The target is a DUF493 domain-containing protein from Phycisphaerae.

Target sequence: MNNEMSSARPNFEYPCAWGYSLIAGQESHIHLAIRQTFGQHPVQIGELRKSSGGRWCAVNVDTTVTDESQRKSFLETLRKCVGIRYVL

Starting nanobody, numbered sequentially along its chain: QVQLAESGGGLVQAGGSLRLSCAASGRDFIRLDTGWFRQAPGKERDFVAGIRWNGKIRYYADSVKGRFTITRDNYKNTLYLQMDSLKPEDTAVYYCKGLFFSSDSGLVYDVWGQGTLVTVSS

A model of the two together, with the target as the first chain:
Amino acid sequence: MNNEMSSARPNFEYPCAWGYSLIAGQESHIHLAIRQTFGQHPVQIGELRKSSGGRWCAVNVDTTVTDESQRKSFLETLRKCVGIRYVL
Amino acid sequence: QVQLAESGGGLVQAGGSLRLSCAASGRDFIRLDTGWFRQAPGKERDFVAGIRWNGKIRYYADSVKGRFTITRDNYKNTLYLQMDSLKPEDTAVYYCKGLFFSSDSGLVYDVWGQGTLVTVSS
């Protein structure tokens, strides 16, 4: 389990609110990853945050997930998108 | 590197309340998930509560659900744990933990605070 804060995480009741934090070197890669991963699935895209040196961009994506399979599928798809350094 | 500092621990009677604080300081990071852990004497460090980077998704160990509330003040860069209906078994050193993305290294790392003691008398 790649879950640093949730090693003791309780079972969630689905559907539930969920979210992903995407970090990339270019904002365009974040937007592409969101489009490729979520398609028509409703999301709210948060404000862009930049590291103090401007090298990295981070965007939060809030959504609703219907089950654990969907939650994990979104995560794994985001992690494989071009230019995505980390998804958490 | 980010440093975390806990405060607000102390002695309290069973049924009472305490509010712990965890202040984050440092530069060149993006804050990710943060949370609280605790370690009773002679026991392993156990998860207590966590809050996602967005501040909206919170999760708790079963033993504290309904009694503890995790919150975050983004303006003050401070994580809180409101502990209500305290029991003697809540006695422990409480640690905050944070996950951070380092702009310099491009890596995710974790940081622990030094801990604050909570003692709940019966």
């Amino acid at each position: 389990m790649n879950n640093e804060m949730s090693s003791a995480r309780p079972n969630f009741e689905y559907p539930c609110a969920w979210g992903y934090s995407l970090i990339a070197g270019q904002e365009s890669h974040i937007h592409l990853a969101i489009r490729q991963t979520f398609g028509q699935h409703p999301v709210q895209i948060g404000e862009l945050r930049k590291s103090s040196g401007g090298r990295w961009c981070a965007v939060n994506v809030d959504t609703t997930v219907t089950d654990e399979s969907q939650r994990k599928s979104f995560l794994e798809t985001l992690r494989k998108c071009v230019g995505i350094r980390y998804v958490l | 590197q980010v440093q975390l500092a806990e405060s607000g621990g102390g002695l309290v009677q069973a049924g009472g309340s305490l509010r712990l604080s965890c202040a984050a300081s440092g530069r060149d990071f993006i804050r990710l998930d943060t949370g609280w852990f605790r370690q009773a004497p002679g026991k392993e460090r156990d998860f207590v509560a966590g809050i996602r980077w967005n501040g909206k998704i919170r999760y708790y160990a079963d033993s504290v659900k309904g009694r503890f509330t995790i919150t975050r003040d983004n303006y003050k860069n401070t994580l809180y744990l409101q502990m209500d209906s305290l029991k003697p078994e809540d006695t422990a050193v409480y640690y905050c933990k944070g996950l951070f993305f380092s702009s310099d290294s491009g890596l995710v790392y974790d940081v622990w605070g030094q801990g604050t003691l909570v003692t709940v008398s019966s």

Every structure and binding outcome here is a computer prediction, not a measurement.

The first mutant puts asparagine in place of Trp53, in the binder's CDR2 loop, and its predicted affinity is lower. The tryptophan lies against the target's Gly19, Tyr20, Ser21 and Asn60. The mutant cannot be placed reliably, but a small amide probably cannot cover the same surface. Trp53 stays.

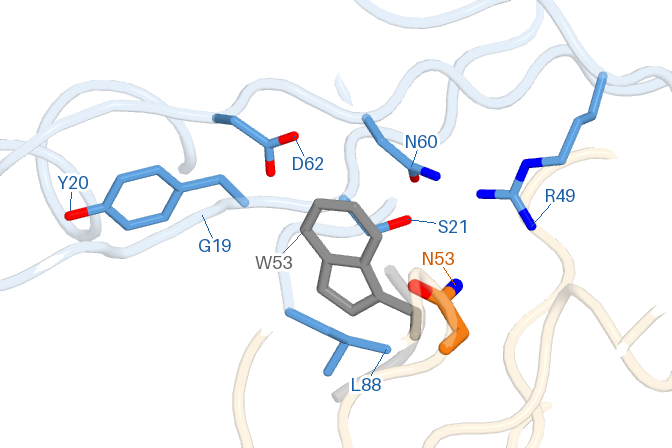
Asparagine in place of Trp53, overlaid on the earlier pose near target Gly19, Tyr20 and Asn60, with the old side chain gray, the new one orange and target residues blue. Here and below, any dashes link polar atoms that lie close in one sampled model; the text follows the consensus of the predictions, so the two can differ.

Tryptophan in place of Ile30, in CDR1, is predicted to boost binding greatly. Isoleucine touches only the target's Ala58, whereas tryptophan also reaches Ile23, Lys50, Ser51 and Trp56. The broad ring appears to fill unused space, outweighing a lost contact between binder Phe101 and target Arg85. This becomes the best design so far.

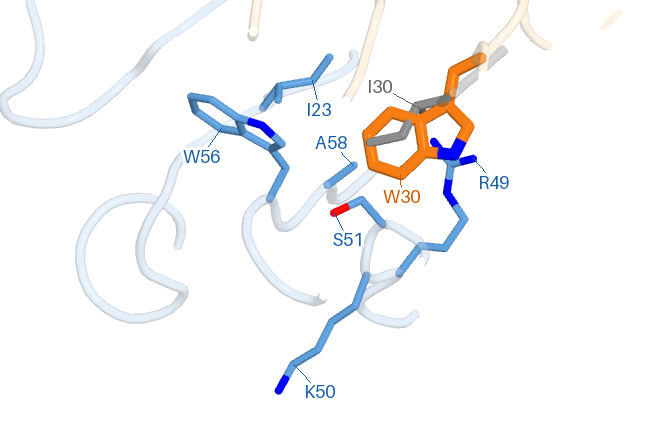
Tryptophan in place of Ile30, among target Ile23, Lys50, Ser51, Trp56 and Ala58.

With tryptophan in place of Gly98 and glutamate in place of Ser103, both in CDR3, the next mutant is expected to be a stronger binder. Glu103 keeps the backbone hydrogen bonds to target Arg55 and Trp56, adds hydrogen bonds to Ser52 and rests against Ser51. Binder Trp98 finds no lasting partner on the target. Glutamate thus seems the likelier contributor, though neither mutation is tested alone. Both are carried forward.

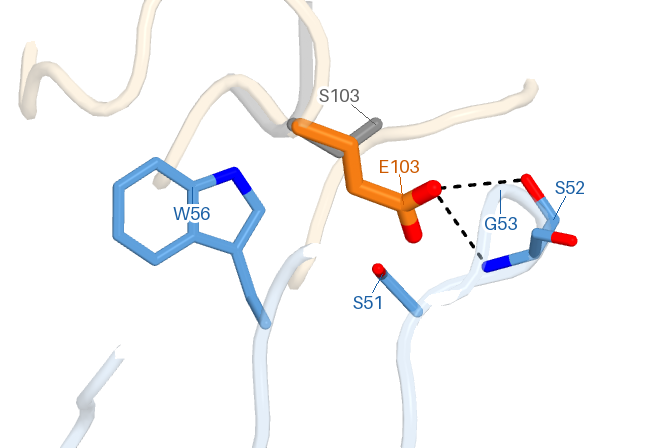
Glutamate in place of Ser103, beside target Ser51, Ser52 and Trp56.

Valine in place of Gly35, in CDR1, makes the nanobody less likely to bind, by the model, and is dropped. Glycine grazes target Met5, while valine makes no consistent contact. The binder's framework residues Phe37 and Phe47 both lose Met5, and Phe47 also loses target Ser6, suggesting that added bulk displaces the target's N-terminal segment.

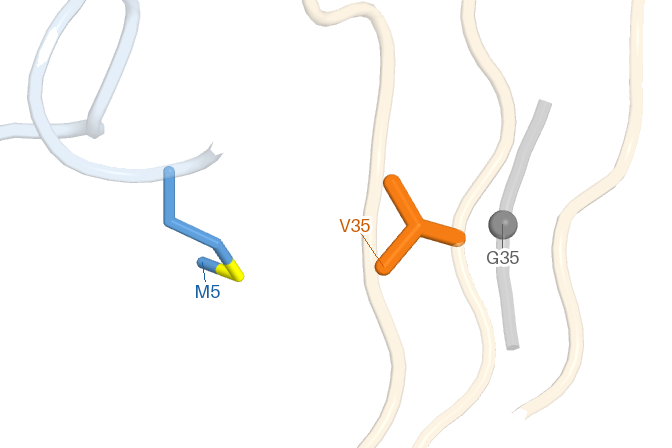
Valine in place of Gly35, with target Met5.

Aspartate in place of Gly106 and serine in place of Val108, both in CDR3, give a much lower predicted affinity. Locally they look attractive: Asp106 adds a salt bridge to target Arg55 and a hydrogen bond to Trp56, and Ser108 hydrogen-bonds to target Tyr86, which valine simply lies against. However, backbone bonds from binder Glu103 to target Trp56 and from binder Asp104 to target Arg55 disappear. The new bonds may not compensate for a poorly seated loop, and neither mutation is kept.

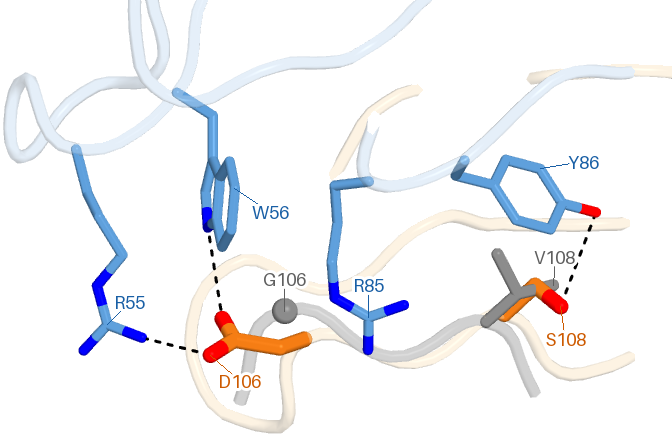
Aspartate in place of Gly106 and serine in place of Val108, near target Arg55, Trp56, Arg85 and Tyr86.

Phenylalanine in place of Val108 is predicted to diminish binding. The ring retains valine's contact with target Tyr86 and adds Met1 and Ile23, but binder Trp30 loses target Lys50 and Cys57. Gains at one position may come at the expense of a more valuable one. Val108 remains.

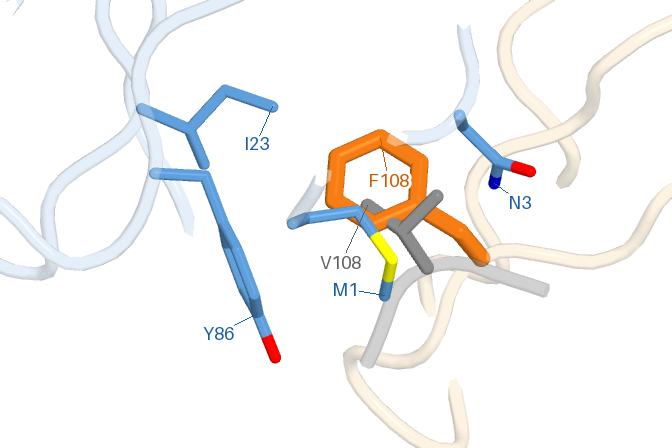
Phenylalanine in place of Val108, with target Met1, Ile23 and Tyr86.

A mutant with tyrosine in place of Arg52, in CDR2, is expected to be a much weaker binder. Arginine leans on target Trp18 and hydrogen-bonds to the backbone of Gly19 and Leu88. Tyrosine touches target Gly19 and Asn60 without those bonds, and the nanobody shifts. Arginine, with its several hydrogen-bond donors, probably helps fix the orientation, and it is retained.

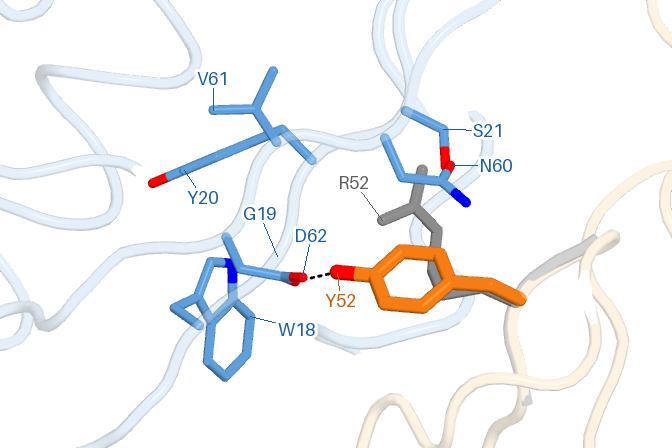
Tyrosine in place of Arg52, near target Trp18, Gly19 and Asn60, with the earlier binder overlaid on the new pose.

Predicted affinity is lower with leucine in place of both Ile57 and Tyr59, in CDR2. Originally, Ile57 meets target Trp18, and Tyr59 meets target Met5 and Pro10. In a shifted pose, both leucines touch target Met1 and Trp18, among others, while binder Leu32 and Arg52 lose their hold on target Leu88. That rearrangement may be the cost, and the pair is discarded.

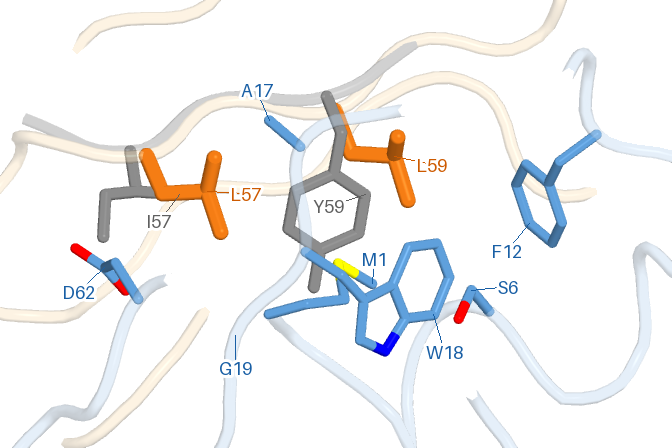
Leucine in place of Ile57 and Tyr59, near target Met1, Phe12 and Trp18, with the earlier binder overlaid on the new pose.

Tryptophan in place of Glu103, together with valine in place of Gly106, leaves the nanobody far less likely to bind, by the model. No dependable pose emerges, so the new contacts are unknown. Losing glutamate's bonds to target Ser52 could matter, as could stiffening the loop where glycine bonds to target Arg85. Neither mutation is adopted.

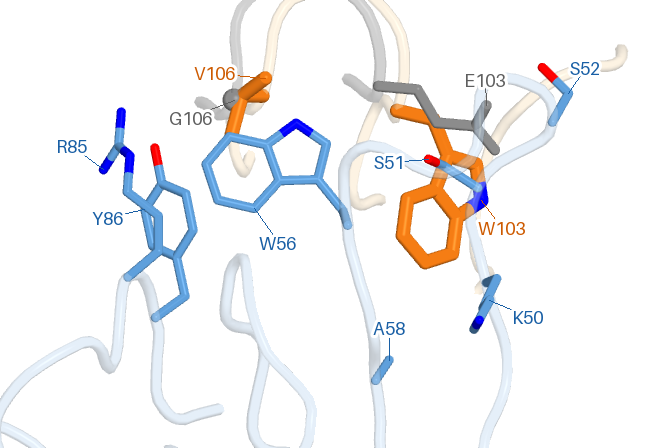
Tryptophan in place of Glu103 and valine in place of Gly106, with target Ser52, Trp56 and Arg85.

Phenylalanine in place of Thr34 (CDR1) and glutamate in place of Phe101 (CDR3) are predicted to diminish binding sharply. Thr34 only brushes target Met5, whereas Phe101 sits against target Ile23 and Trp56. A charge would plausibly suit that hydrophobic patch poorly, but with two mutations and no trustworthy pose, the cause stays open. Both are set aside.

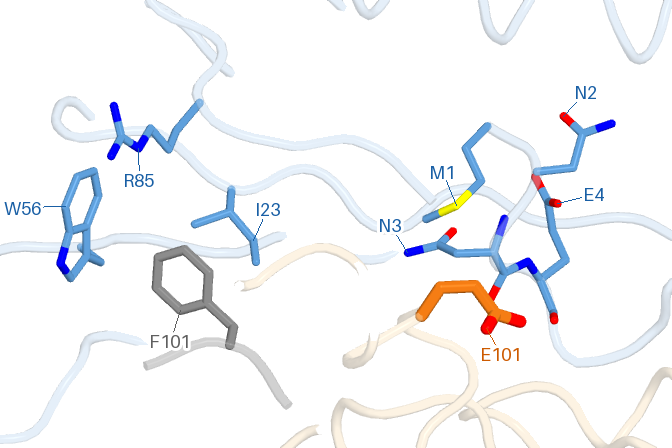
Glutamate in place of Phe101, overlaid on the earlier pose near target Ile23, Trp56 and Arg85.

With asparagine in place of Gly106, predicted affinity is much lower. Asparagine keeps the backbone bond to target Arg85 and adds bonds to Trp56 and Tyr86. Yet binder Glu103 and Asp104 lose the same backbone bonds as in the aspartate mutant. Since asparagine is neutral, the likely problem is having a side chain here at all, and glycine stays.

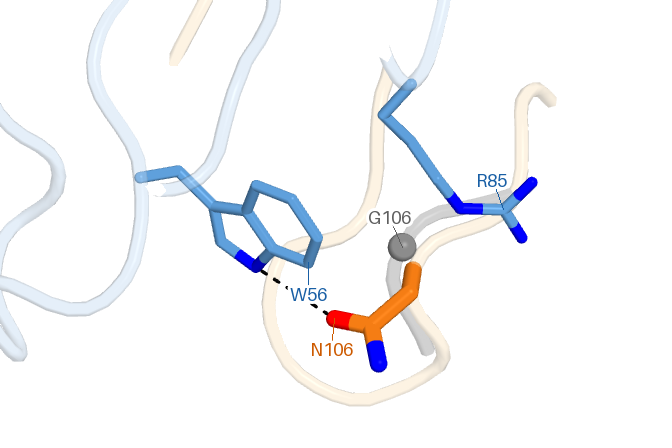
Asparagine in place of Gly106, beside target Trp56 and Arg85.

Combining tryptophan in place of Leu32, in CDR1, with tyrosine in place of Arg52 is expected to give a far weaker binder. Trp32 still touches target Leu88, but tyrosine again lacks arginine's hydrogen bonds. The pose moves, and binder Trp30 leaves target Lys50, Ser51 and Trp56. Given its result alone, tyrosine could explain the decline. The pair is not kept.

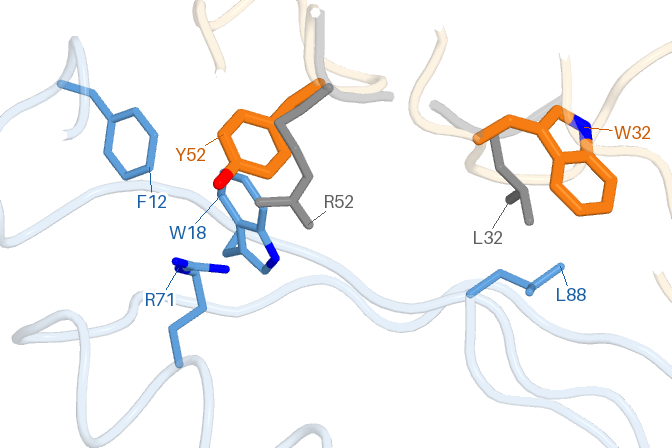
Tryptophan in place of Leu32 and tyrosine in place of Arg52, near target Phe12, Trp18 and Leu88, with the earlier binder overlaid on the new pose.

A mutant carrying leucine in place of Thr34 and phenylalanine in place of Gly35 is less likely to bind, by the model, and is dropped. The original residues skim target Met5, and neither replacement settles against the target. As with valine at position 35, binder Phe37 and Phe47 lose Met5, which again points to crowding.

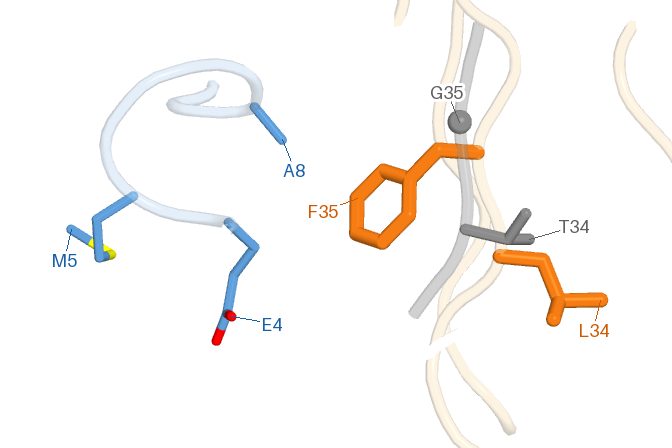
Leucine in place of Thr34 and phenylalanine in place of Gly35, with target Glu4, Met5 and Ala8.

Aspartate in place of Ile57 plus tryptophan in place of Phe101 is predicted to diminish binding severely. The mutant's placement is too uncertain to read contacts from. Aspartate removes a hydrophobic partner for target Trp18, and tryptophan may be too large beside target Ile23 and Trp56, but these effects cannot be separated. The best design so far is unchanged.

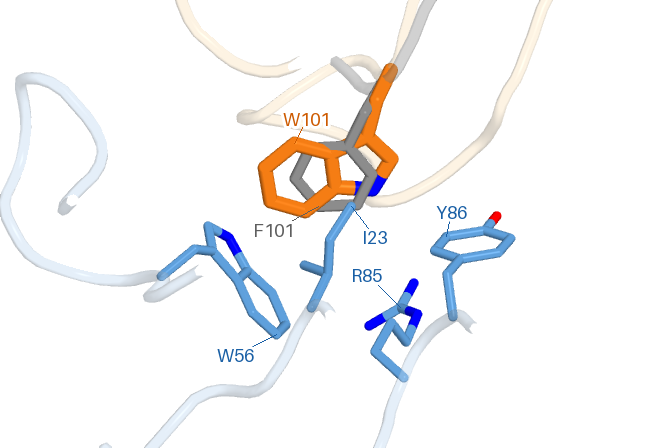
Tryptophan in place of Phe101, among target Ile23, Trp56, Arg85 and Tyr86.

Leucine in place of Phe101 gives a much lower predicted affinity. It preserves the contact with target Ile23 but loses Trp56, and binder Phe47 and Tyr59 part from target Met5. Hydrophobicity alone seems insufficient, with the phenyl ring's size and shape also mattering. Phe101 is retained.

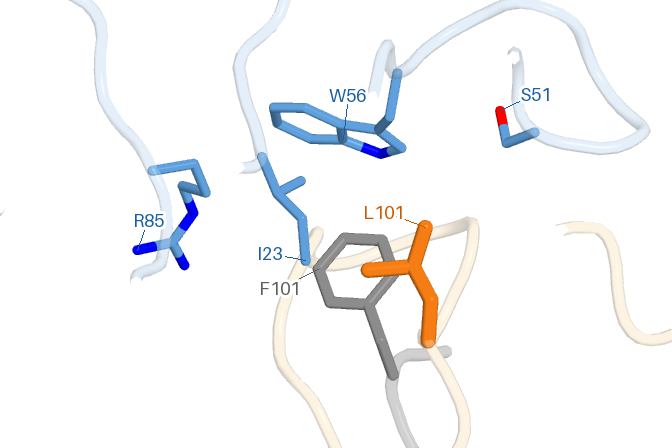
Leucine in place of Phe101, near target Ile23 and Trp56.

Tyrosine in place of Lys97, at the base of CDR3, is predicted to boost binding. Lysine touches target Met5, and tyrosine additionally lies against Glu4 and hydrogen-bonds to its backbone. Binder Asp33 gains a salt bridge with target Arg9, and binder Phe37 reaches target Glu4 and Ala8. Despite some lost contacts nearby, the target's N-terminal segment appears better held, and the mutation is kept.

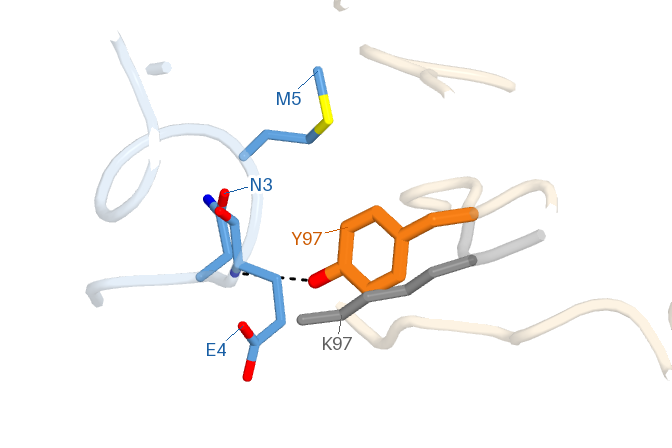
Tyrosine in place of Lys97, beside target Asn3, Glu4 and Met5.

The best design overall has tryptophan in place of both Ile30 and Gly98, tyrosine in place of Lys97 and glutamate in place of Ser103. Its predicted affinity is much higher than the starting nanobody's, although confidence in the modelled interface is only moderate.

Final sequence: QVQLAESGGGLVQAGGSLRLSCAASGRDFWRLDTGWFRQAPGKERDFVAGIRWNGKIRYYADSVKGRFTITRDNYKNTLYLQMDSLKPEDTAVYYCYWLFFSEDSGLVYDVWGQGTLVTVSS

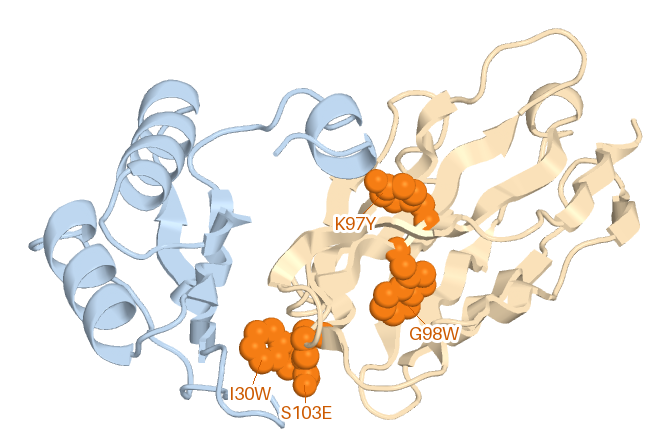
The final complex, with the target pale blue, the binder pale orange and the mutated side chains as orange spheres.

The predictions favor a binder that covers this target's strands with well-fitted aromatic rings: Trp30 and Phe101 around target Ile23 and Trp56, and Trp53 across target Gly19 to Ser21. They also favor hydrogen bonds to the target's backbone, from Arg52 to Gly19 and Leu88, and from Tyr97 to Glu4. Glu103 beside target Ser52 looks useful, as do binder Ile57 and Tyr59, although these positions are tested only in paired mutations.

By the same predictions, binder positions 35 and 106 are best left as glycine, and 108 as valine. The changes to avoid are removing the rings at 53 or 101, exchanging Arg52 for tyrosine, and adding local contacts at the cost of CDR3's backbone bonds to target Arg55 and Trp56.